# A minibinder against a tryptophan-bearing sheet of a DUF4174 protein

A tryptophan sits in the strands of this site, with methionines and leucines for company and lysine and arginine side chains nearby. It belongs to our target, a DUF4174 domain-containing protein from Gammaproteobacteria. Every structure and binding outcome here is a computed prediction, with no assay behind it.

Target sequence: MKSAFCLVGLSLLLAATTTTHAQTAPVCPPLPPASGLQWNELAGADYLVCKAVNAEGRQVVGVMLTTRDPAMVLARDRRAEKGQIQQEDFYWYKLDLGGREIPGMESRRVTVVELGKKRYAQLWIDGASSEELTSMQSLVQAMDLQPASLALQR

Starting binder, 64 residues: RKVYLVIYGDDDDLKPALVVYEEDGEYSFEPAPVKKDEDGRYEVYSDNPLEDDDEVDVIDYSDR

The predicted pose of the binder on its target:
């Protein structure tokens, strides 16, 4: 009689301790619930890729966190809007596909931001319109990348 | 389909890239790490990997 209920009682205490399990692993930052976006995540030893997919199944935002400097060279003549994320000023850039002009490029953006020592973020927006671009820029710039970036650094 | 690999970094193992897909006049892109295998073929680390019949064009900015 004592074994079944004692194990259940102990299991409840262990369940409380299991809520402290590995929450230090890098995970993509929270998305606003009203955004309708979901993350597709891909993690490796020194990177985390987060792709936000909308209700239509289209990837609209990308975030890649790395511990190594991607050495990303963005051409000054492709420079577009100013932005700020976590108090770091940056510019958004238009995509550069070897000088090709591709339809819809005016609503697409890429950038790189150094968040701190050995903490880099590459940000992408694949907008379908100027309104979607502006909306996604605001969404990305409001993200808190620090928990995921610090977890990856370890 | 046609795939453009826009490579910015010069890493021994994985290179940061923007991967641009063109099919039937439509374009999409995603961030993904890429790796060049021993045969000189690229592997895209994403849920949309390269296919054998893809036409791949590499735009390498790593050595600007």
């Amino acid at each position: 009689m004592k074994s079944a209920f004692c194990l259940v009682g102990l299991s409840l205490l262990l369940a409380a301790t299991t809520t402290t399990h590995a929450q230090t692993a890098p995970v993509c930052p929270p998305l606003p619930p009203a955004s309708g976006l979901q993350w597709n995540e891909l993690a490796g030893a020194d990177y985390l890729v987060c792709k936000a997919v909308n209700a239509e199944g289209r990837q609209v935002v990308g975030v890649m966190l790395t511990t190594r400097d991607p050495a990303m060279v963005l051409a000054r003549d492709r420079r577009a809007e100013k932005g700020q994320i976590q108090q770091e000023d940056f510019y958004w850039y238009k995509l550069d596909l070897g000088g090709r002009e591709i339809p819809g490029m005016e609503s697409r953006r890429v950038t790189v931001v150094e968040l701190g020592k050995k903490r880099y973020a590459q940000l992408w927006i694949d907008g379908a319109s100027s309104e979607e671009l502006t909306s996604m820029q605001s969404l990305v710039q409001a993200m808190d990348l620090q928990p995921a970036s610090l977890a990856l650094q370890r | 389909r046609k795939v453009y690999l826009v490579i910015y970094g010069d890493d021994d193992d994985l290179k940061p890239a923007l991967v641009v897909y063109e099919e039937d006049g439509e374009y999409s892109f995603e961030p993904a790490p890429v790796k060049k295998d021993e045969d000189g073929r690229y592997e895209v680390y994403s849920d949309n990997p390269l296919e054998d019949d893809d036409e791949v064009d590499v735009i390498d900015y790593s050595d600007r």

The tryptophan is Trp124, and the binder's third strand lies across it through Phe29 and Pro31. Each step makes one or two swaps in the baseline, the best design so far.

## The third strand

I'd call F29Y/I59L a predicted loser for binding. Binder Phe29 starts among target Leu95, Arg108, Trp124, Ile125 and Asp126, and binder Ile59 rests on target Leu97. The variant cannot be placed reliably. An added hydroxyl may suit that enclosed spot poorly, but either swap could be responsible.

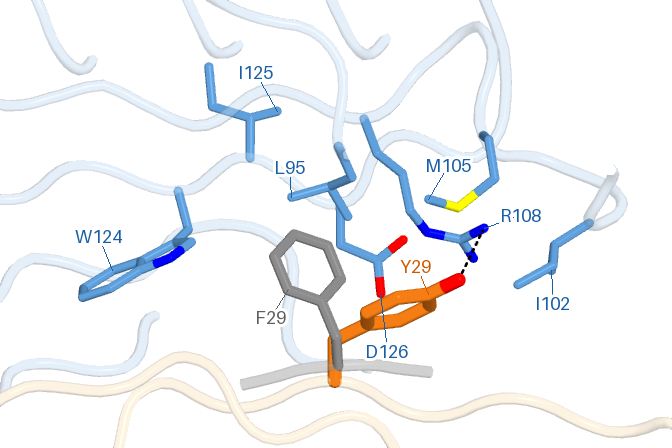
F29Y near target Leu95, Arg108 and Trp124, with the old side chain gray, the new one orange and target residues blue. The close-ups each come from a single predicted structure, whose polar contacts are dashed; a bond that most other predictions lack is treated as absent in the text.

With E30K/A32M, modelled binding moves downward from the baseline. Binder Glu30 forms a salt bridge with target Lys51, while binder Ala32 only grazes target Met64. Putting lysine opposite lysine plausibly costs something, though again there is no trustworthy pose to inspect.

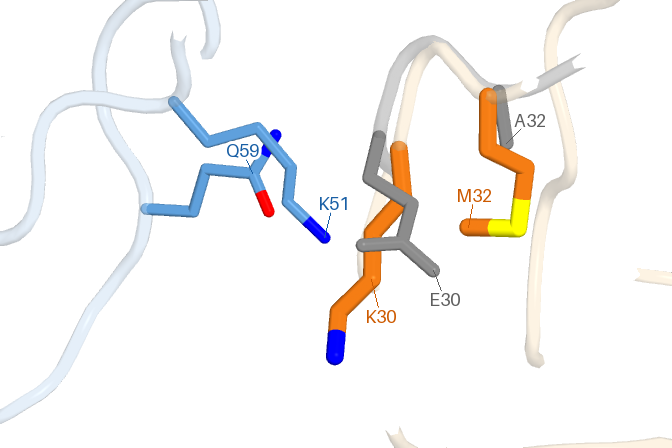
E30K/A32M with target Lys51 and Gln59.

## The Leu97 and Arg100 loop

V6T earns a flag for a possible large affinity gain, as predicted. Binder Val6 hardly reaches target Asp96 and Leu97, whereas threonine packs against Leu97. Binder Tyr8 gains a hydrogen bond to the target's Asp96 backbone, and binder Pro16 meets target Ala71 and Met72, although contacts near the binder's C-terminus go. Threonine is a polar near-match for valine in shape, so I suspect a subtle reseating. V6T enters the baseline.

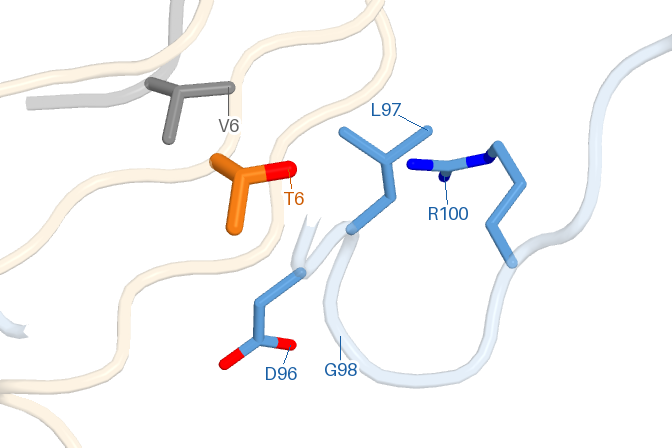
V6T with target Asp96, Leu97, Gly98 and Arg100.

D57S I'd count as a loser for predicted binding. Binder Asp57 pairs with target Arg100; serine, short and uncharged, finds no lasting partner. The pose shifts, and binder Tyr4 also leaves Arg100. The salt bridge probably helps hold this edge in place.

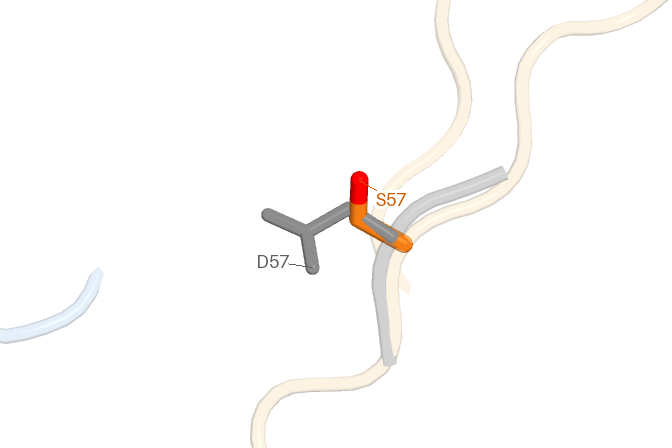
D57S, with the old binder laid onto the new pose and no target residue near enough to draw.

## Around Trp124

After F29W, the model has binding moving sharply downward. The larger ring keeps target Leu95, Arg108 and Trp124, but trades Ile125 and Asp126 for Met105 and Arg109. The backbone hydrogen bond from binder Phe29 to target Asp126 disappears and the pose shifts. I infer that the indole is too bulky to sit where the phenyl does.

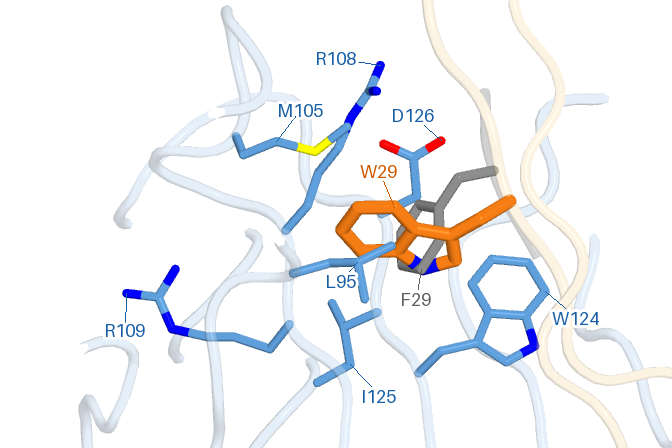
F29W with target Leu95, Met105, Arg108, Trp124 and Asp126.

The predicted flag on P31K is a possible affinity loss. Binder Pro31 packs only against target Trp124; lysine adds Met72 and hydrogen-bonds to Gln122. That extra reach may come at the price of a charge in largely greasy surroundings. Binder Thr6 also loses target Leu97.

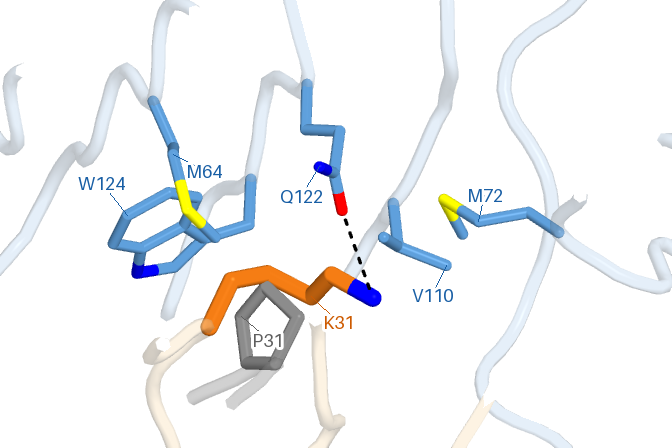
P31K with target Met72, Gln122 and Trp124.

I'd call Y4H/Y27P a heavy loser in the prediction. Like the tyrosine before it, binder His4 lies against target Arg100, and it adds Ile102. Binder Pro27 keeps target Ile102 and the backbone hydrogen bond to Arg108, but exchanges Pro103 for Met105. These modest changes hardly explain the drop. Proline may strain the strand, though neither swap is isolated.

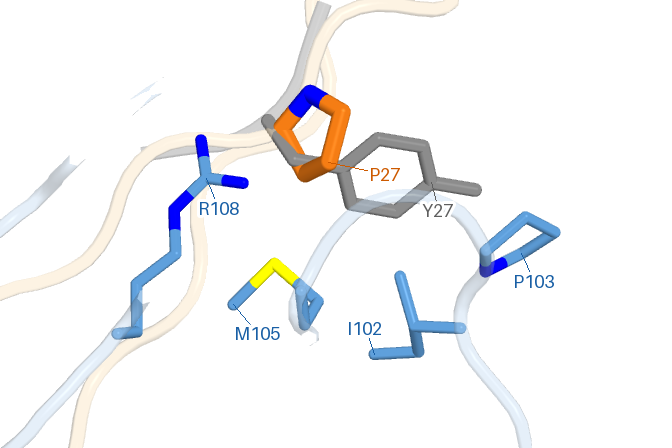
Y27P with target Ile102, Pro103, Met105 and Arg108.

## Lys51 and the binder's loops

Modelled binding moves steeply downward with E30D/D47N. In the baseline, binder Glu30 and Asp47 both pair with target Lys51. The shorter Asp30 keeps its salt bridge but loses target Trp124, while Asn47 gives up its bridge and merely brushes target Asn40. The pose shifts, perhaps because the strand must move for aspartate to reach the lysine.

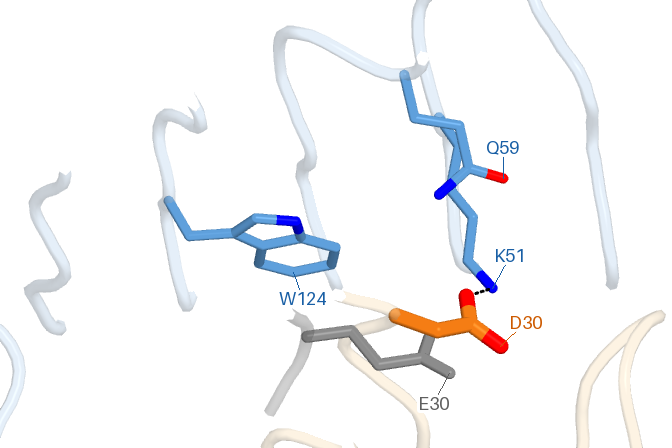
E30D with target Lys51, Gln59 and Trp124.

Y8Q/D47N draws a flag for a possible loss of predicted affinity. Binder Tyr8's hydrogen bond to the target's Asp96 backbone goes; in a shifted pose, glutamine lies against target Ala71 and bonds through its backbone to Arg68. Binder Asn47 again has no salt bridge to target Lys51. I cannot apportion the cost.

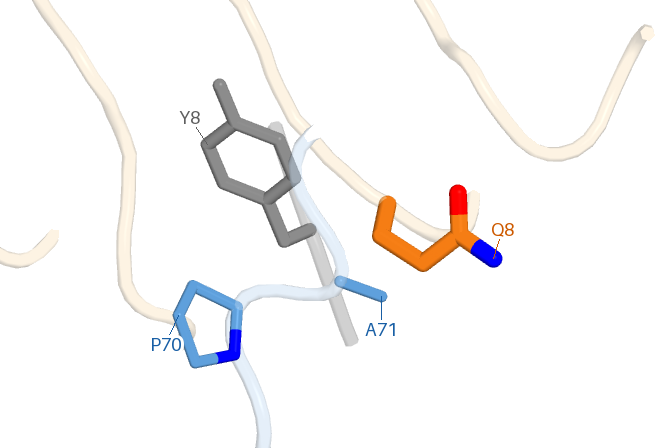
Y8Q near target Pro70 and Ala71, with the old binder laid onto the new pose.

I'd call D47S/R64E neutral for predicted binding. Binder Ser47 replaces the salt bridge to target Lys51 with a hydrogen bond. Binder Arg64 only skims target Gly98, and glutamate makes no stable contact. A charge at 47 thus looks dispensable, although new hydrogen bonds from binder Leu5 and Thr6 to target Arg100 may compensate. The baseline stays.

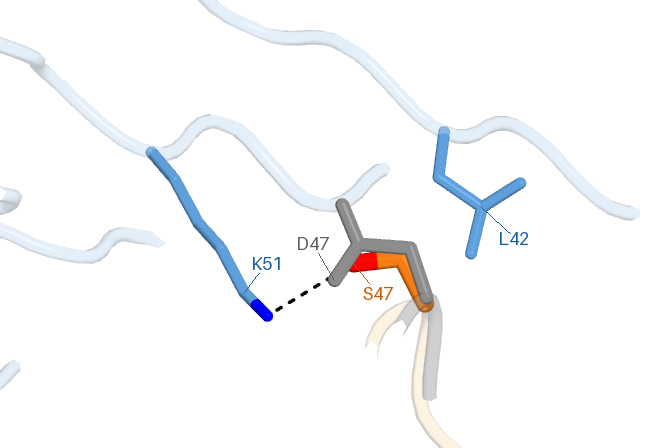
D47S with target Leu42 and Lys51.

## The methionines and the central sheet

With P16M, computed binding moves neither up nor down to speak of. Binder Pro16 sits on target Ala71 and Met72; methionine reaches Met64 instead, while binder Tyr8 takes up target Pro70 and Ala71. It looks like an even exchange of nonpolar contacts, and proline stays.

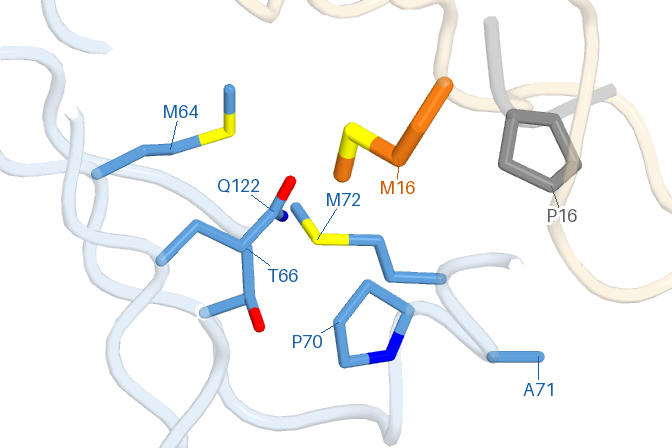
P16M with target Met64, Pro70, Ala71 and Met72.

The prediction flags F29L/D47F for a possible large affinity loss. Binder Leu29 retains target Leu95, Trp124 and the backbone bond to Asp126, but no longer packs against Arg108, Ile125 or Asp126. Binder Phe47 abandons target Lys51 for Asn40, Glu41 and Leu42. Leucine probably underfills the phenyl's space, though the lost polar partner for Lys51 may contribute.

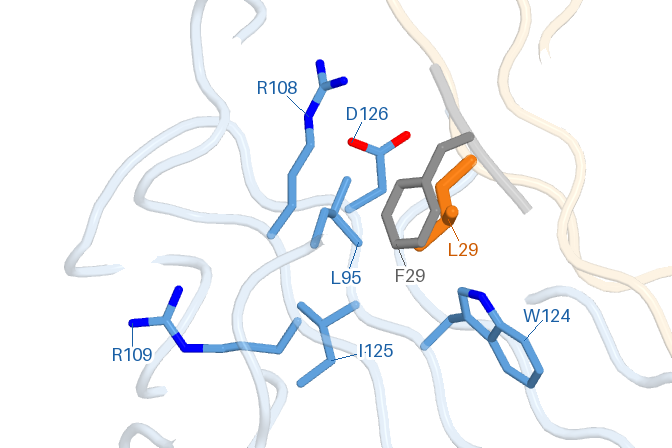
F29L with target Leu95, Arg108, Trp124, Ile125 and Asp126.

D10E/P31I I'd call a predicted winner. Binder position 10 has no settled contact with either acid. Binder Ile31 extends proline's hold on target Trp124 to Met72, Val110 and Gln122, covering much the same area as lysine did, without the charge. That makes it the likelier contributor, though it is not tested alone. The Thr6 and Tyr8 contacts that came with V6T go, so they seem inessential. Both swaps enter the baseline.

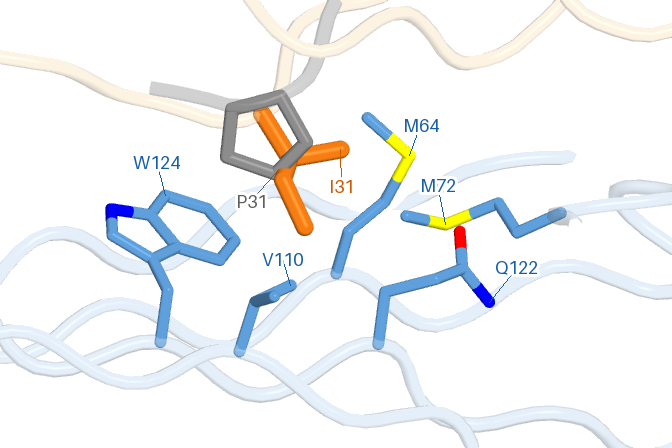
P31I with target Met64, Met72, Val110, Gln122 and Trp124.

## The polar rim

Per the model, binding after Y61L/D63N stays about level. Binder Tyr61 hydrogen-bonds to target Asp96 and the Gly98 backbone; leucine keeps only the packing on Asp96. Binder position 63 makes no persistent contact either way. New nonpolar contacts, such as binder Leu18 on target Leu95, may offset the lost bonds. Neither swap is kept at this step.

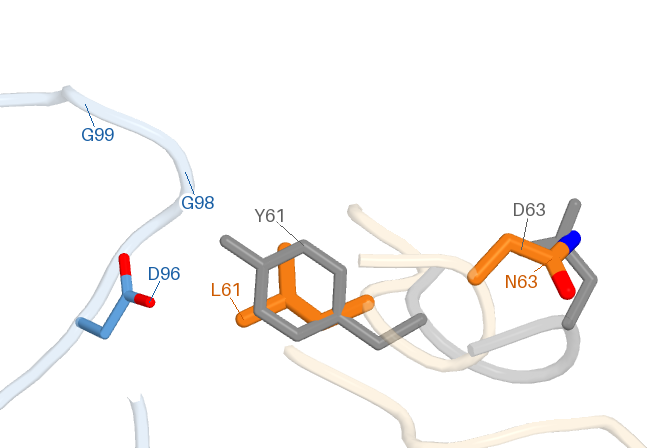
Y61L/D63N with target Asp96, Gly98 and Gly99.

On E30A/D47N, the computed flag is a possible affinity loss. Binder Ala30 still touches target Trp124 and binder Asn47 hydrogen-bonds to target Lys51, but that lysine now has no salt bridge from either position. Binder Ile31 also loses target Met72 and Val110. My reading is that Lys51 wants at least one well-placed acid.

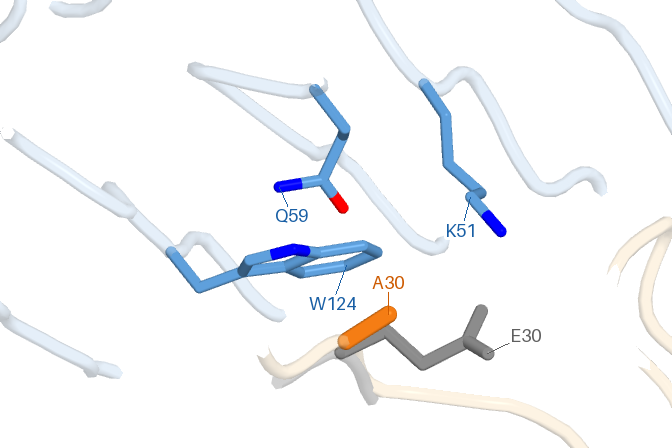
E30A with target Lys51, Gln59 and Trp124.

I'd call Y4I/Y61L a winner for modelled binding. Binder Tyr4's packing on target Arg100 dwindles to a light touch of isoleucine on Arg100 and Ile102, and binder Leu61 again just packs against target Asp96. Meanwhile binder Leu18 gains target Leu95 and Leu97, and binder Phe29 gains target Val110. Since Y61L with D63N is level, Y4I may be the difference, perhaps by letting neighbours settle. Both swaps join the baseline.

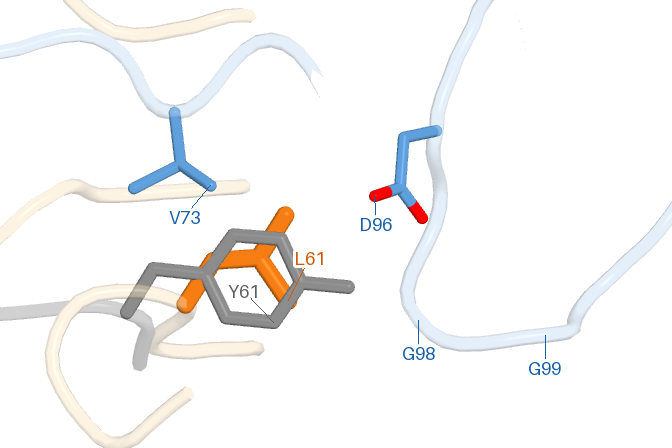
Y61L with target Val73, Asp96, Gly98 and Gly99.

After R64I, predicted binding goes neither up nor down appreciably. Binder Arg64 has by now found a salt bridge to target Asp96, and isoleucine holds on to nothing. An ion pair at the chain's end is probably too mobile to be worth much. Arginine stays.

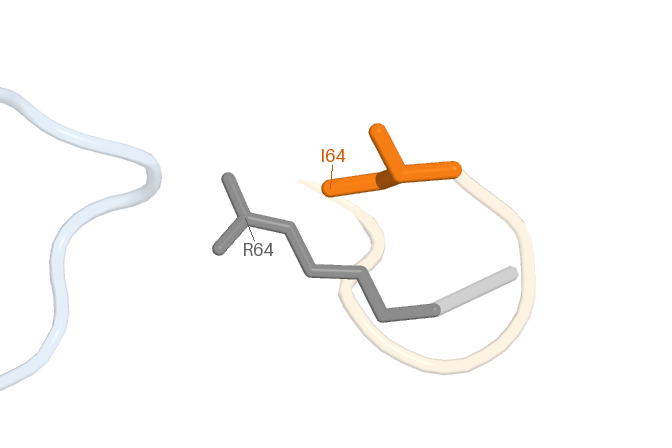
R64I, with the old binder laid onto the new pose and no target residue near enough to draw.

I31F/D57E is flagged for a possible large loss of predicted affinity. Binder Phe31 keeps most of isoleucine's partners but loses target Met64. Binder Glu57 preserves the salt bridge to target Arg100 without aspartate's packing, and binder Lys2 comes close to that like-charged arginine. Binder Leu18 leaves target Leu95 and Leu97. The ring may prop the surfaces apart, but the longer acid could share the blame.

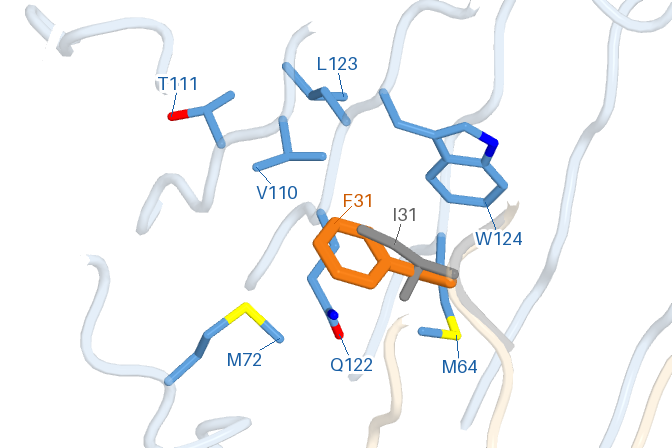
I31F with target Met64, Met72, Val110, Gln122 and Trp124.

## The whole interface

The best design carries Y4I/V6T/D10E/P31I/Y61L. Its predicted binding is far better than the start's, and its modelled interface is confident.

Final sequence: RKVILTIYGEDDDLKPALVVYEEDGEYSFEIAPVKKDEDGRYEVYSDNPLEDDDEVDVIDLSDR

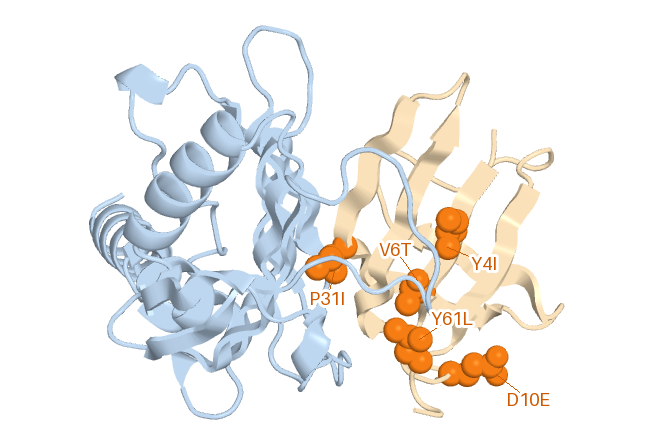
The final complex, target pale blue and binder pale orange, with side chains that differ from the start as orange spheres.

The predictions favor a strand that fits closely over target Trp124: phenylalanine at binder 29, between target Leu95, Arg108 and Asp126, and a branched aliphatic at binder 31, reaching target Met64, Met72 and Val110. Around these, the best design has binder Tyr27 on target Ile102 and Pro103, and binder Leu18, Val20 and Ile59 on target Leu97. Threonine is favored over valine at binder 6, and isoleucine at 4 is favored in company with Leu61.

For the target's positive charges, the predictions favor glutamate at binder 30 facing Lys51, backed by aspartate or serine at 47, and aspartate at 57 facing Arg100. Binder positions 16 and 64 look tolerant. Avoid tryptophan at 29, lysine at 31 and serine at 57, each of which lowers predicted binding by itself. Tyrosine or leucine at 29, phenylalanine at 31, proline at 27 and replacements for Glu30 are also suspect, though that evidence comes only from paired swaps.